The target, an HTH-type transcriptional regulator: MAAHSPATTPNSGTSNLPLVRLELIDVGGRFAQSAGLPRSVGEIYGLLYLSAKPLSAPEIGEALSISKGSVSTGTRQLLALGFIRKVWVQSERKDHFEAVLELGDMLSSAYDRIFKVRAQNAERRLDAVQDSLELSRKEMTPEEHALIQERLERLAKIQKRAKQFLPLIERLIR

The starting design, a 69-residue minibinder: MTLEEKVALRLFVILYLYAAGGEEEADELLDSFKEFAEENSDSEEDKELFEAGFDLIAIFKFENELDNQ

The predicted pose of the binder on its target:
Amino acid sequence: MAAHSPATTPNSGTSNLPLVRLELIDVGGRFAQSAGLPRSVGEIYGLLYLSAKPLSAPEIGEALSISKGSVSTGTRQLLALGFIRKVWVQSERKDHFEAVLELGDMLSSAYDRIFKVRAQNAERRLDAVQDSLELSRKEMTPEEHALIQERLERLAKIQKRAKQFLPLIERLIR
Amino acid sequence: MTLEEKVALRLFVILYLYAAGGEEEADELLDSFKEFAEENSDSEEDKELFEAGFDLIAIFKFENELDNQ
Repeated sequence: MAAHSPATTPNSGTSNLPLVRLELIDVGGRFAQSAGLPRSVGEIYGLLYLSAKPLSAPEIGEALSISKGSVSTGTRQLLALGFIRKVWVQSERKDHFEAVLELGDMLSSAYDRIFKVRAQNAERRLDAVQDSLELSRKEMTPEEHALIQERLERLAKIQKRAKQFLPLIERLIR
Repeated sequence: MTLEEKVALRLFVILYLYAAGGEEEADELLDSFKEFAEENSDSEEDKELFEAGFDLIAIFKFENELDNQ
């Protein structure tokens, strides 16, 4: 009757997770900090990524030894990012969470749909205003035209400078 | 990770949240980004980097509002 003993015994306030899970939790925490998010956000994601089942907020807090407030804030932020989802677990009233595993594809698609398109739209809108200036040439003095043109060129330079981040963002998320 | 890379990553998260409808969460991170900028703007190059970052946020928030018309 000597049963195979479990490799771990649950402890309040400590983690009995295999080393590989602890390592991903730490990697996740450090990455979150680099992105300006609380460390706990990355730790929650890393925990859920390698979890065999969805976890409740109390289970997350216990596994990471973090406060209820940190779990609440972290799951709220991860939900808003779409990095985790709520799942219904039969016979349990608490929300459970699981990681969205296809994150790379999701972020790449979001970059193309949101950042690339919005940068293009901003450029097209400024171009349309510049075209309108030329169509309005007869309605203003040469001095007024030159002033407006100079102001629109300043806006274009600001836009160009700000858009320099986009290739770097794309490289970092892919 | 360089300062420029950290700024780019922070900008991505903030702007992604605004686009996803997470305005409260994005606002929290924007406040944190302002503090980060104050703590890390030692040279004129750093100051210009952060100014460009704030400009990107402003442009994209404006575009987001126009898309919702």

The binder laid three helices across the site. Helix 1 covered a hydrophobic surface that included target Leu37, Leu81, Phe115, Phe165 and Leu168. Helix 2 met target Arg76 and Gln77, and helix 3 ran past Phe165 and three more target arginines, Arg161, Arg118 and Arg125. All structures and binding changes here were computed, not measured in the lab. Mutated residues are always the binder's, and their contact partners are the target's.

The first candidate carried L17A and L66E. Binder Leu17, in helix 1, had rested against target Ala80 and Leu81, and Leu66, in helix 3, against Arg125. Here the pair lowered predicted binding, so the starting design remained the baseline, the best design so far. Glu66 made a salt bridge to Arg125, but Ala17 only grazed Leu81, and helix 2 lost its bridges to target Arg76. Those losses probably outweighed the gain.

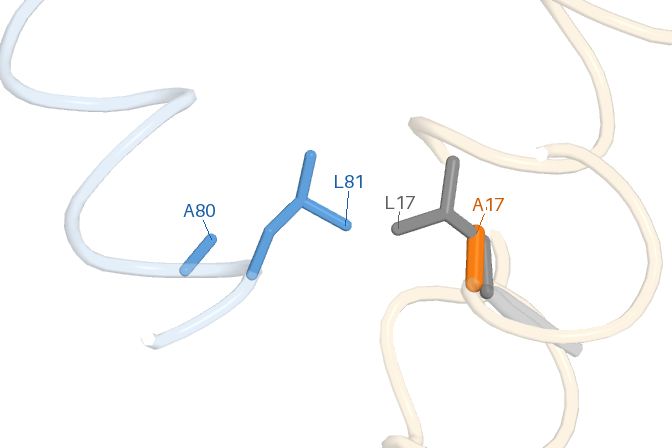
L17A beside target Ala80 and Leu81, with the old side chain gray, the new one orange and the target's residues blue. In every panel, a dashed line is a polar contact in that particular model; the text follows the consensus of the predictions, so the two can differ.

Next came L9Q, R10E and L17G, all in helix 1. Leu9 had touched target Phe31, Ser34 and Ala35, Arg10 had touched Ala35 and Gly36, and Leu17 had covered Ala80 and Leu81. In this binder, the mutations sharply reduced modelled binding. No reliable pose emerged, perhaps because nonpolar surface was stripped away while glycine loosened the helix.

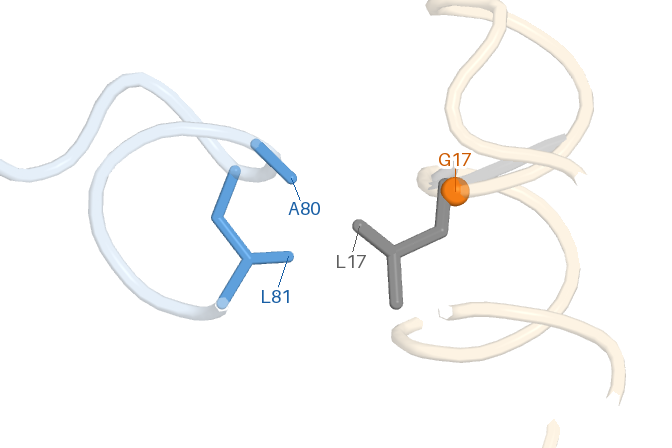
L17G, overlaid on the starting pose, with target Ala80 and Leu81.

L11P and L49A replaced leucines that met target Phe165 from helices 1 and 3. The predicted effect on the target was a severe impairment. The binder could not be placed with confidence. Proline in a helix is the obvious suspect, though Ala49 may have contributed.

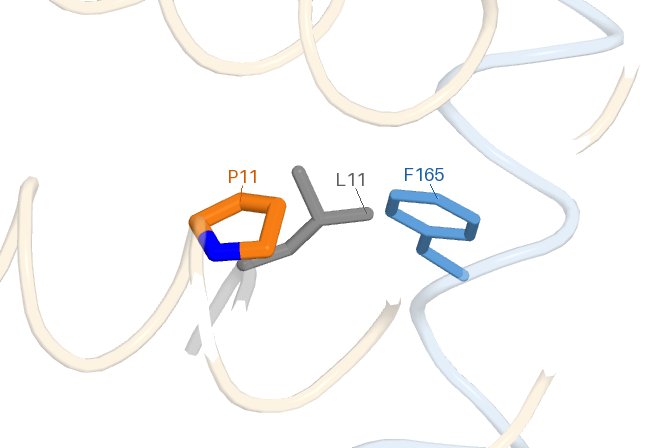
L11P beside target Phe165.

A52Y, F60W and L66Y changed helix 3, where Ala52 had faced target Arg161 and Phe165, Phe60 had lain against Phe115 and Arg118, and Leu66 against Arg125. Placed in the baseline, they seemed highly unfavorable to computed binding. Again there was no trustworthy pose, and the larger aromatic rings may simply not have fitted.

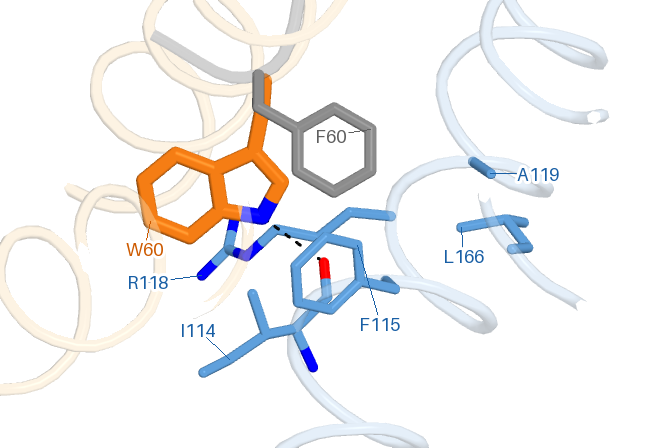
F60W among target Ile114, Phe115, Arg118, Ala119 and Leu166.

The following candidate combined L9A, V13F and E25H. Leu9 had sat by target Phe31, Ser34 and Ala35, Val13 by Leu37, and Glu25 had formed a salt bridge with Arg76. Here predicted binding fell. Phe13 reached further, to Phe31, Ala35, Leu81 and Phe83, but Ala9 kept only Ala35, and both bridges to Arg76 disappeared. The added packing apparently did not compensate.

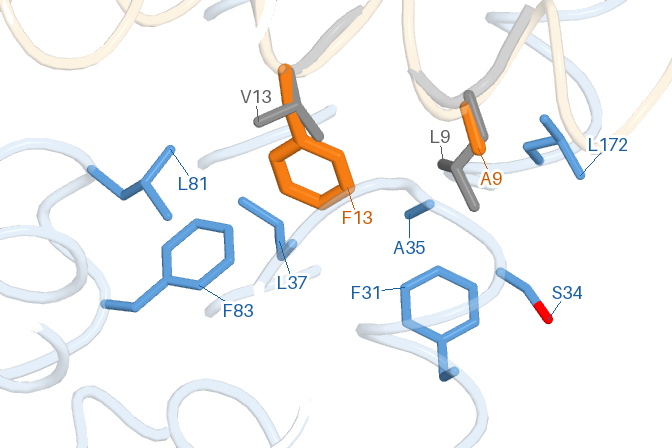
V13F and L9A with target Phe31, Ala35, Leu37, Leu81 and Phe83.

A20K, E25D and L29Y came next. Ala20 had just brushed target Ala80, Glu25 had bridged to Arg76 while touching Gln77 and Ala80, and Leu29 had leaned on Leu37. In this binder, the mutations boosted predicted binding, and the candidate became the baseline. Lys20 reached Leu81, Asp25 kept the Arg76 bridge, and Tyr29 held Leu37 while hydrogen bonding to Gln77. Tyrosine plausibly suited this partly greasy, partly polar patch, but no mutation was tested alone.

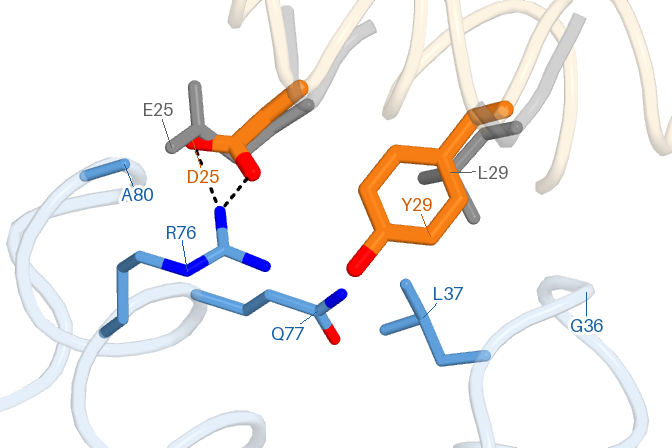
E25D and L29Y with target Leu37, Arg76, Gln77 and Ala80.

E4Q and I59V were made on that new baseline, where Glu4 had touched target Leu168 and Ile59 had touched Gln159. A large impairment was the predicted result. Gln4 kept its contact, whereas Val59 only skimmed its neighbors, and binder Phe60 lost target Ala119 and Leu166. The shorter valine may have left helix 3 poorly seated.

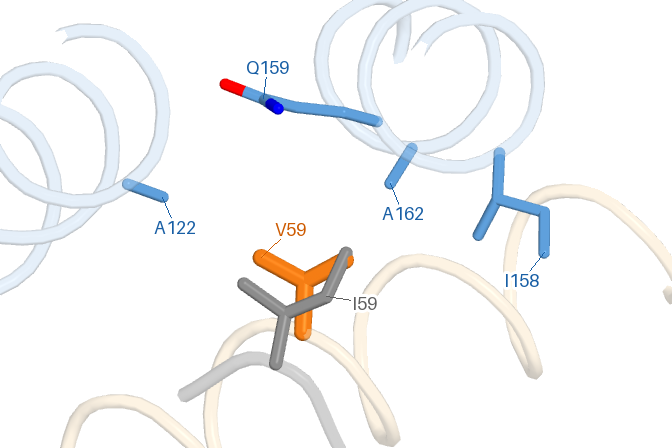
I59V among target Ala122, Ile158, Gln159 and Ala162.

L49Y, E51Y and F60L altered Leu49 on target Phe165, the Glu51 salt bridge to Arg161, and Phe60 among Phe115, Arg118, Ala119 and Leu166. In the baseline, they appeared unfavorable to modelled binding. Tyr49 added Gln164, but Tyr51 found no stable partner and Leu60 lost Phe115 and Leu166. The missing charge or the missing ring could each account for it.

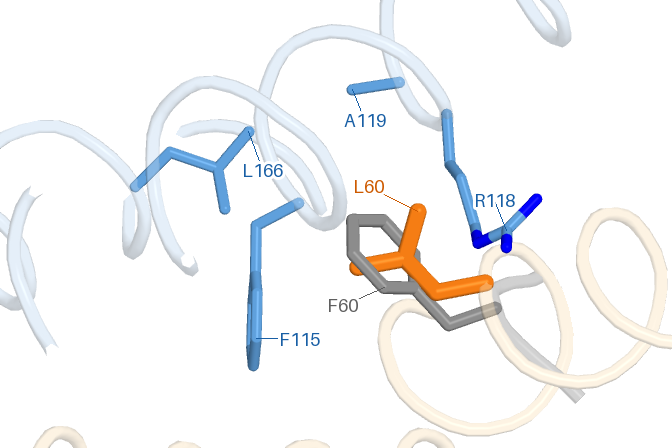
F60L with target Phe115, Arg118, Ala119 and Leu166.

A8V was then paired with I59V. Ala8 had sat against target Leu168, and Ile59 against Gln159. Here the mutations greatly lowered predicted binding. Val8 added Phe165, Ile169 and Leu172, Val59 shifted to Ala162, and binder Glu5, Leu17 and Phe60 each lost some packing. Val8 may have wedged the surfaces apart, although a second large drop with I59V cast suspicion on the shared mutation.

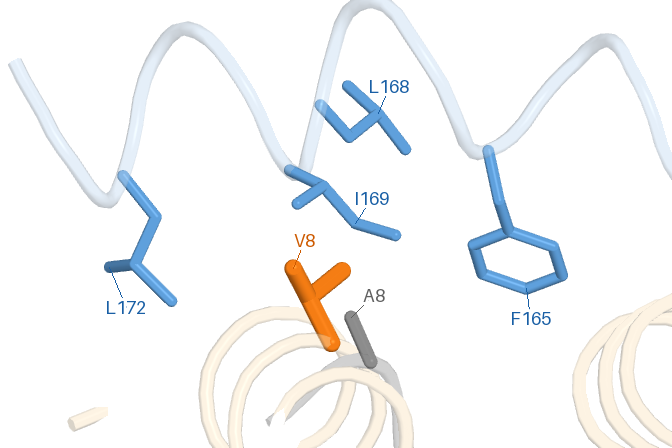
A8V among target Phe165, Leu168, Ile169 and Leu172.

G22L and L56F changed a loop glycine with no lasting target contact and a leucine lying against Ala162, Phe165 and Leu166. In this binder, they reduced computed binding. Leu22 reached Ala80 and Phe56 added Ile169, yet binder Phe60 lost target Ala119 and Leu166. The new ring probably crowded its neighbor one helical turn away.

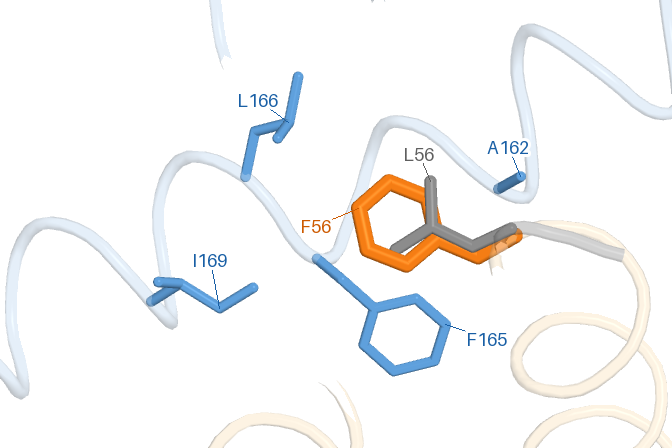
L56F with target Ala162, Phe165, Leu166 and Ile169.

L17K, E51A and G53S followed. Leu17 had covered target Ala80 and Leu81, Glu51 had paired with Arg161, and Gly53 had scarcely reached Phe165. Against the target, the prediction was a probable impairment. Ser53 settled on Phe165, but Lys17 kept only Leu81, Ala51 could not form a salt bridge, and binder Asp25 let go of target Arg76. Lost packing and lost charge pairs likely both mattered.

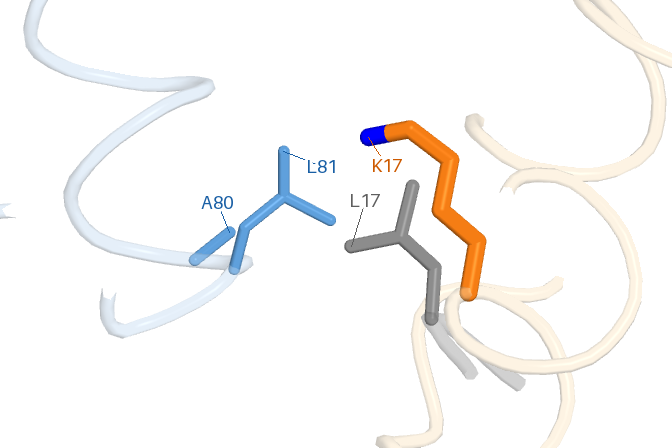
L17K beside target Ala80 and Leu81.

The next candidate held Y16L and N64Q. Tyr16 had spread across target Leu81, Leu107, Ala110, Ile114 and Phe115, and Asn64 had hydrogen bonded to Arg118. Placed in the baseline, the pair seemed favorable to predicted binding, and both were carried forward. Leu16 touched only Leu81, Gln64 kept the hydrogen bond, and binder Glu5 regained a salt bridge to target Arg171. The contacts do not readily explain the gain, though the tyrosine may have been a tight fit.

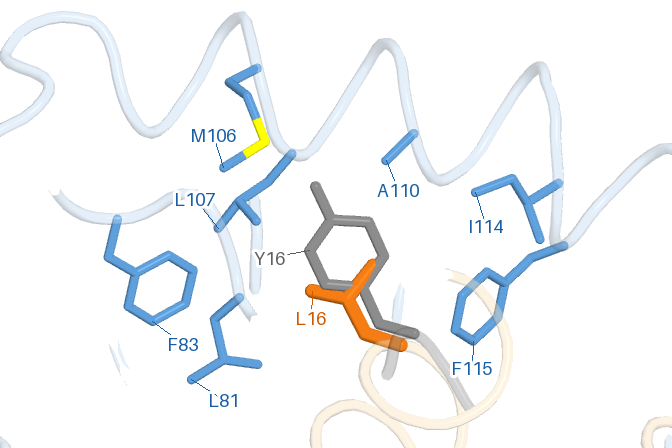
Y16L among target Leu81, Phe83, Leu107, Ala110, Ile114 and Phe115.

On this baseline, L49D and A52M replaced Leu49, next to target Phe165, and Ala52, next to Arg161. Here the mutations lowered modelled binding. Asp49 stayed against Phe165 and Met52 reached it too, while binder Leu56 lost it. A carboxylate is presumably a poor partner for that ring, and methionine may have displaced the leucine.

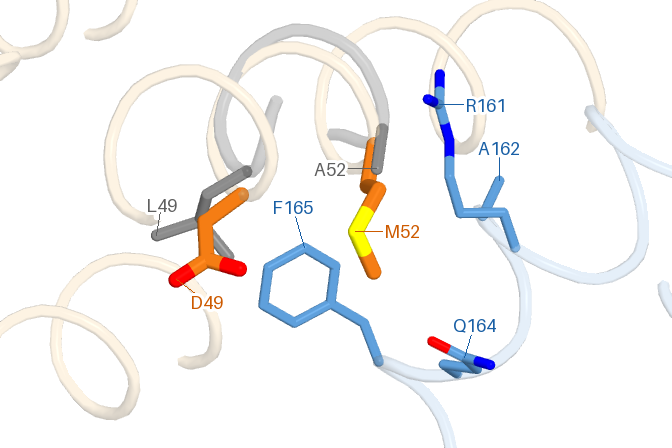
A52M and L49D with target Arg161, Ala162, Gln164 and Phe165.

L56F returned alongside E63M. Leu56 had touched target Ala162, Phe165 and Leu166, while Glu63 had lain on Asn121 and Ala122 and bridged to Arg125. In this binder, the pair strongly reduced predicted binding. Both new side chains made broader contact, but the salt bridge was gone and binder Phe60 again lost Ala119 and Leu166. Losing the charge probably compounded the crowding.

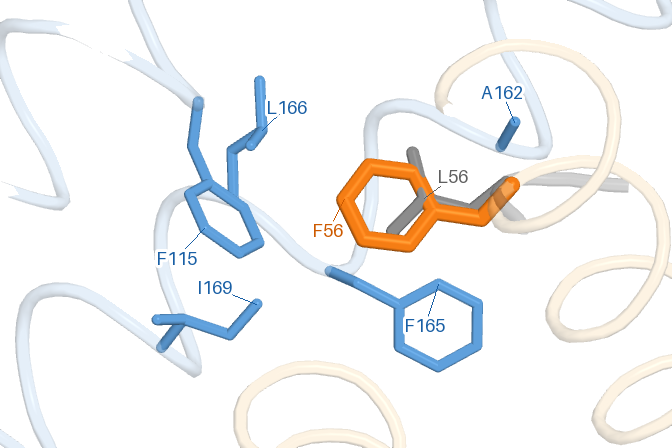
L56F among target Phe115, Ala162, Phe165, Leu166 and Ile169.

E63M was next combined with the reversion Q64N. Glu63 had paired with target Arg125, and Gln64 had hydrogen bonded to Arg118. The computed effect on the target was a major impairment. Asn64 preserved the hydrogen bond, while Met63 lay against Arg125 with no charge to offer it, and binder Phe60 slipped off Ala119 and Leu166. That pointed toward position 63, without clearing the reversion.

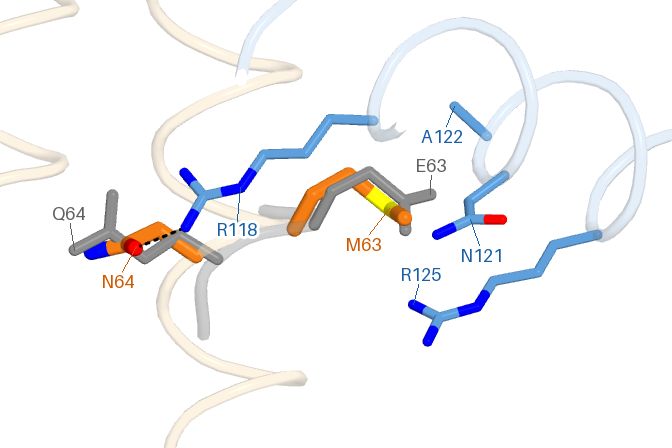
E63M and Q64N with target Arg118, Asn121, Ala122 and Arg125.

Another candidate joined V13T, S41A and E63M. Val13 had touched target Leu37, the loop residue Ser41 had no consistent partner, and Glu63 had bridged to Arg125. Within the baseline, the set looked very unfavorable to predicted binding. Thr13 still met Leu37 and Ala41 stayed clear, but the bridges to target Arg125 and Arg171 were lost. With three large drops in different company, E63M was the likeliest cause.

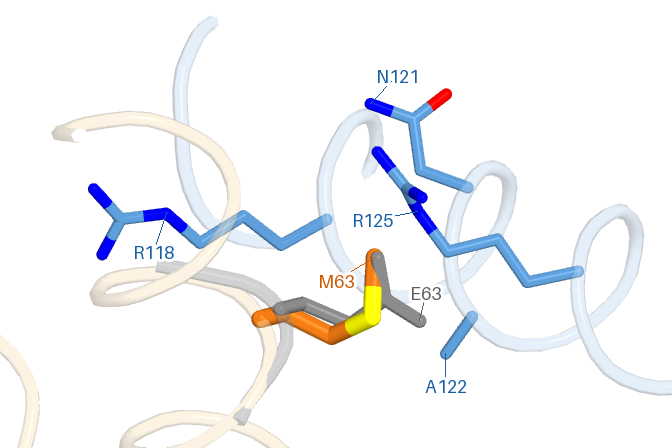
E63M beside target Arg118, Asn121, Ala122 and Arg125.

L17Y, E28F and E63D changed Leu17 on target Ala80 and Leu81, Glu28 at the fringe of Gln77, and Glu63 opposite Arg125. Here computed binding went down. Tyr17 added a hydrogen bond to the Gln77 backbone, and Phe28 found no steady partner. Asp63 bridged both Arg118 and Arg125, but binder Gln64 lost its hydrogen bond to Arg118, as did Asp25 to Gln77. The new polar contacts may have come at the expense of existing ones.

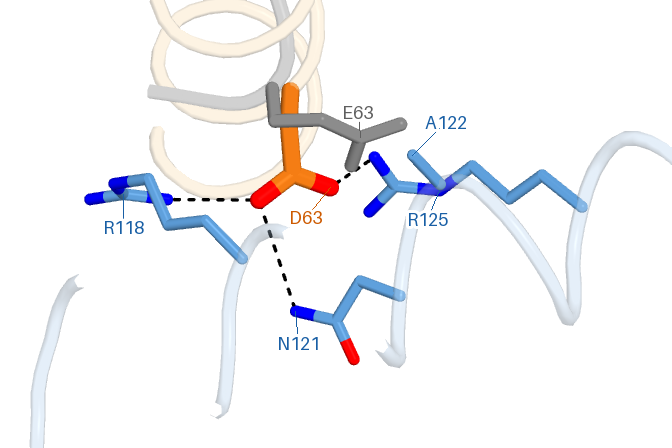
E63D with target Arg118, Asn121, Ala122 and Arg125.

E5Y, L9F and Q64H were also tried together. Glu5 had lain on target Leu168 and Leu172 and bridged to Arg171, Leu9 had touched Ala35 and Leu172, and Gln64 had bonded to Arg118. In this binder, they reduced predicted binding. Phe9 added Phe31 and His64 kept the hydrogen bond, but Tyr5 gave up the salt bridge, and binder Lys20 and Phe60 lost some packing. The lost charge, or a shift forced by the larger rings, may have been responsible.

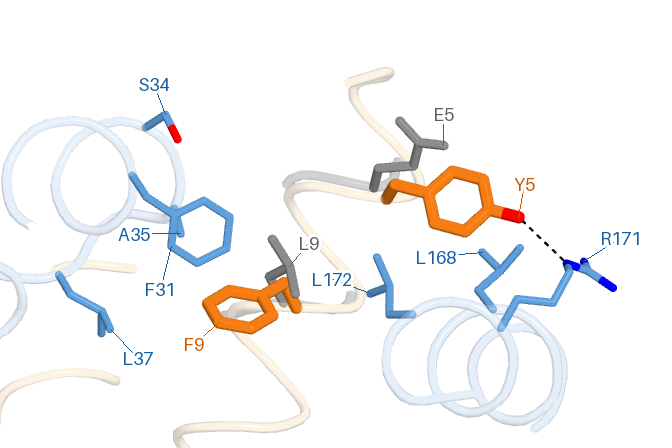
L9F and E5Y with target Phe31, Ala35, Leu168, Arg171 and Leu172.

The best design was therefore the one that added Y16L and N64Q to A20K, E25D and L29Y. Its interface was modelled with confidence, and its predicted binding was far better than that of the start.

Its sequence: MTLEEKVALRLFVILLLYAKGGEEDADEYLDSFKEFAEENSDSEEDKELFEAGFDLIAIFKFEQELDNQ

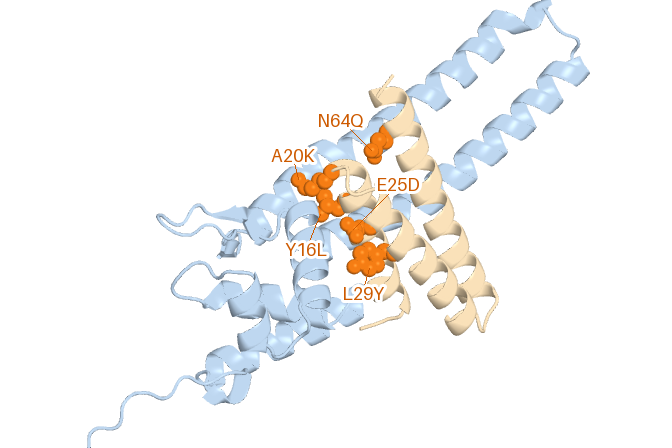
The whole final complex, with the target pale blue, the binder pale orange and the side chains that differ from the start as orange spheres.

The predictions favored a closely fitted hydrophobic core bordered by acidic side chains. In helix 1, that meant a small Ala8 against target Leu168, Leu11 on Phe165, aliphatic Leu9 and Val13 by Ala35 and Leu37, and leucines 16 and 17 on Leu81. Binder Phe12 lay among target Leu107, Phe115, Ile169 and Ile173, but was never varied. Helix 2 did best with Asp25 facing target Arg76 and Tyr29 spanning Leu37 and Gln77. In helix 3, the preferred core was Leu49, Leu56, Ile59 and Phe60, with Glu63 paired to target Arg125, Glu51 and Asp55 to Arg161, and Gln64 hydrogen bonded to Arg118.

They disfavored proline or glycine in helix 1, a shortened Ile59, extra bulk at binder positions 8, 52 and 56, and the removal of acids facing the target's arginines, above all Glu63. Because mutations always came in groups, each preference is an inference. Larger side chains often touched more of the target while predicted binding fell, so the predictions favored added bulk only sparingly, with binder Phe60 left seated and Glu63 still paired.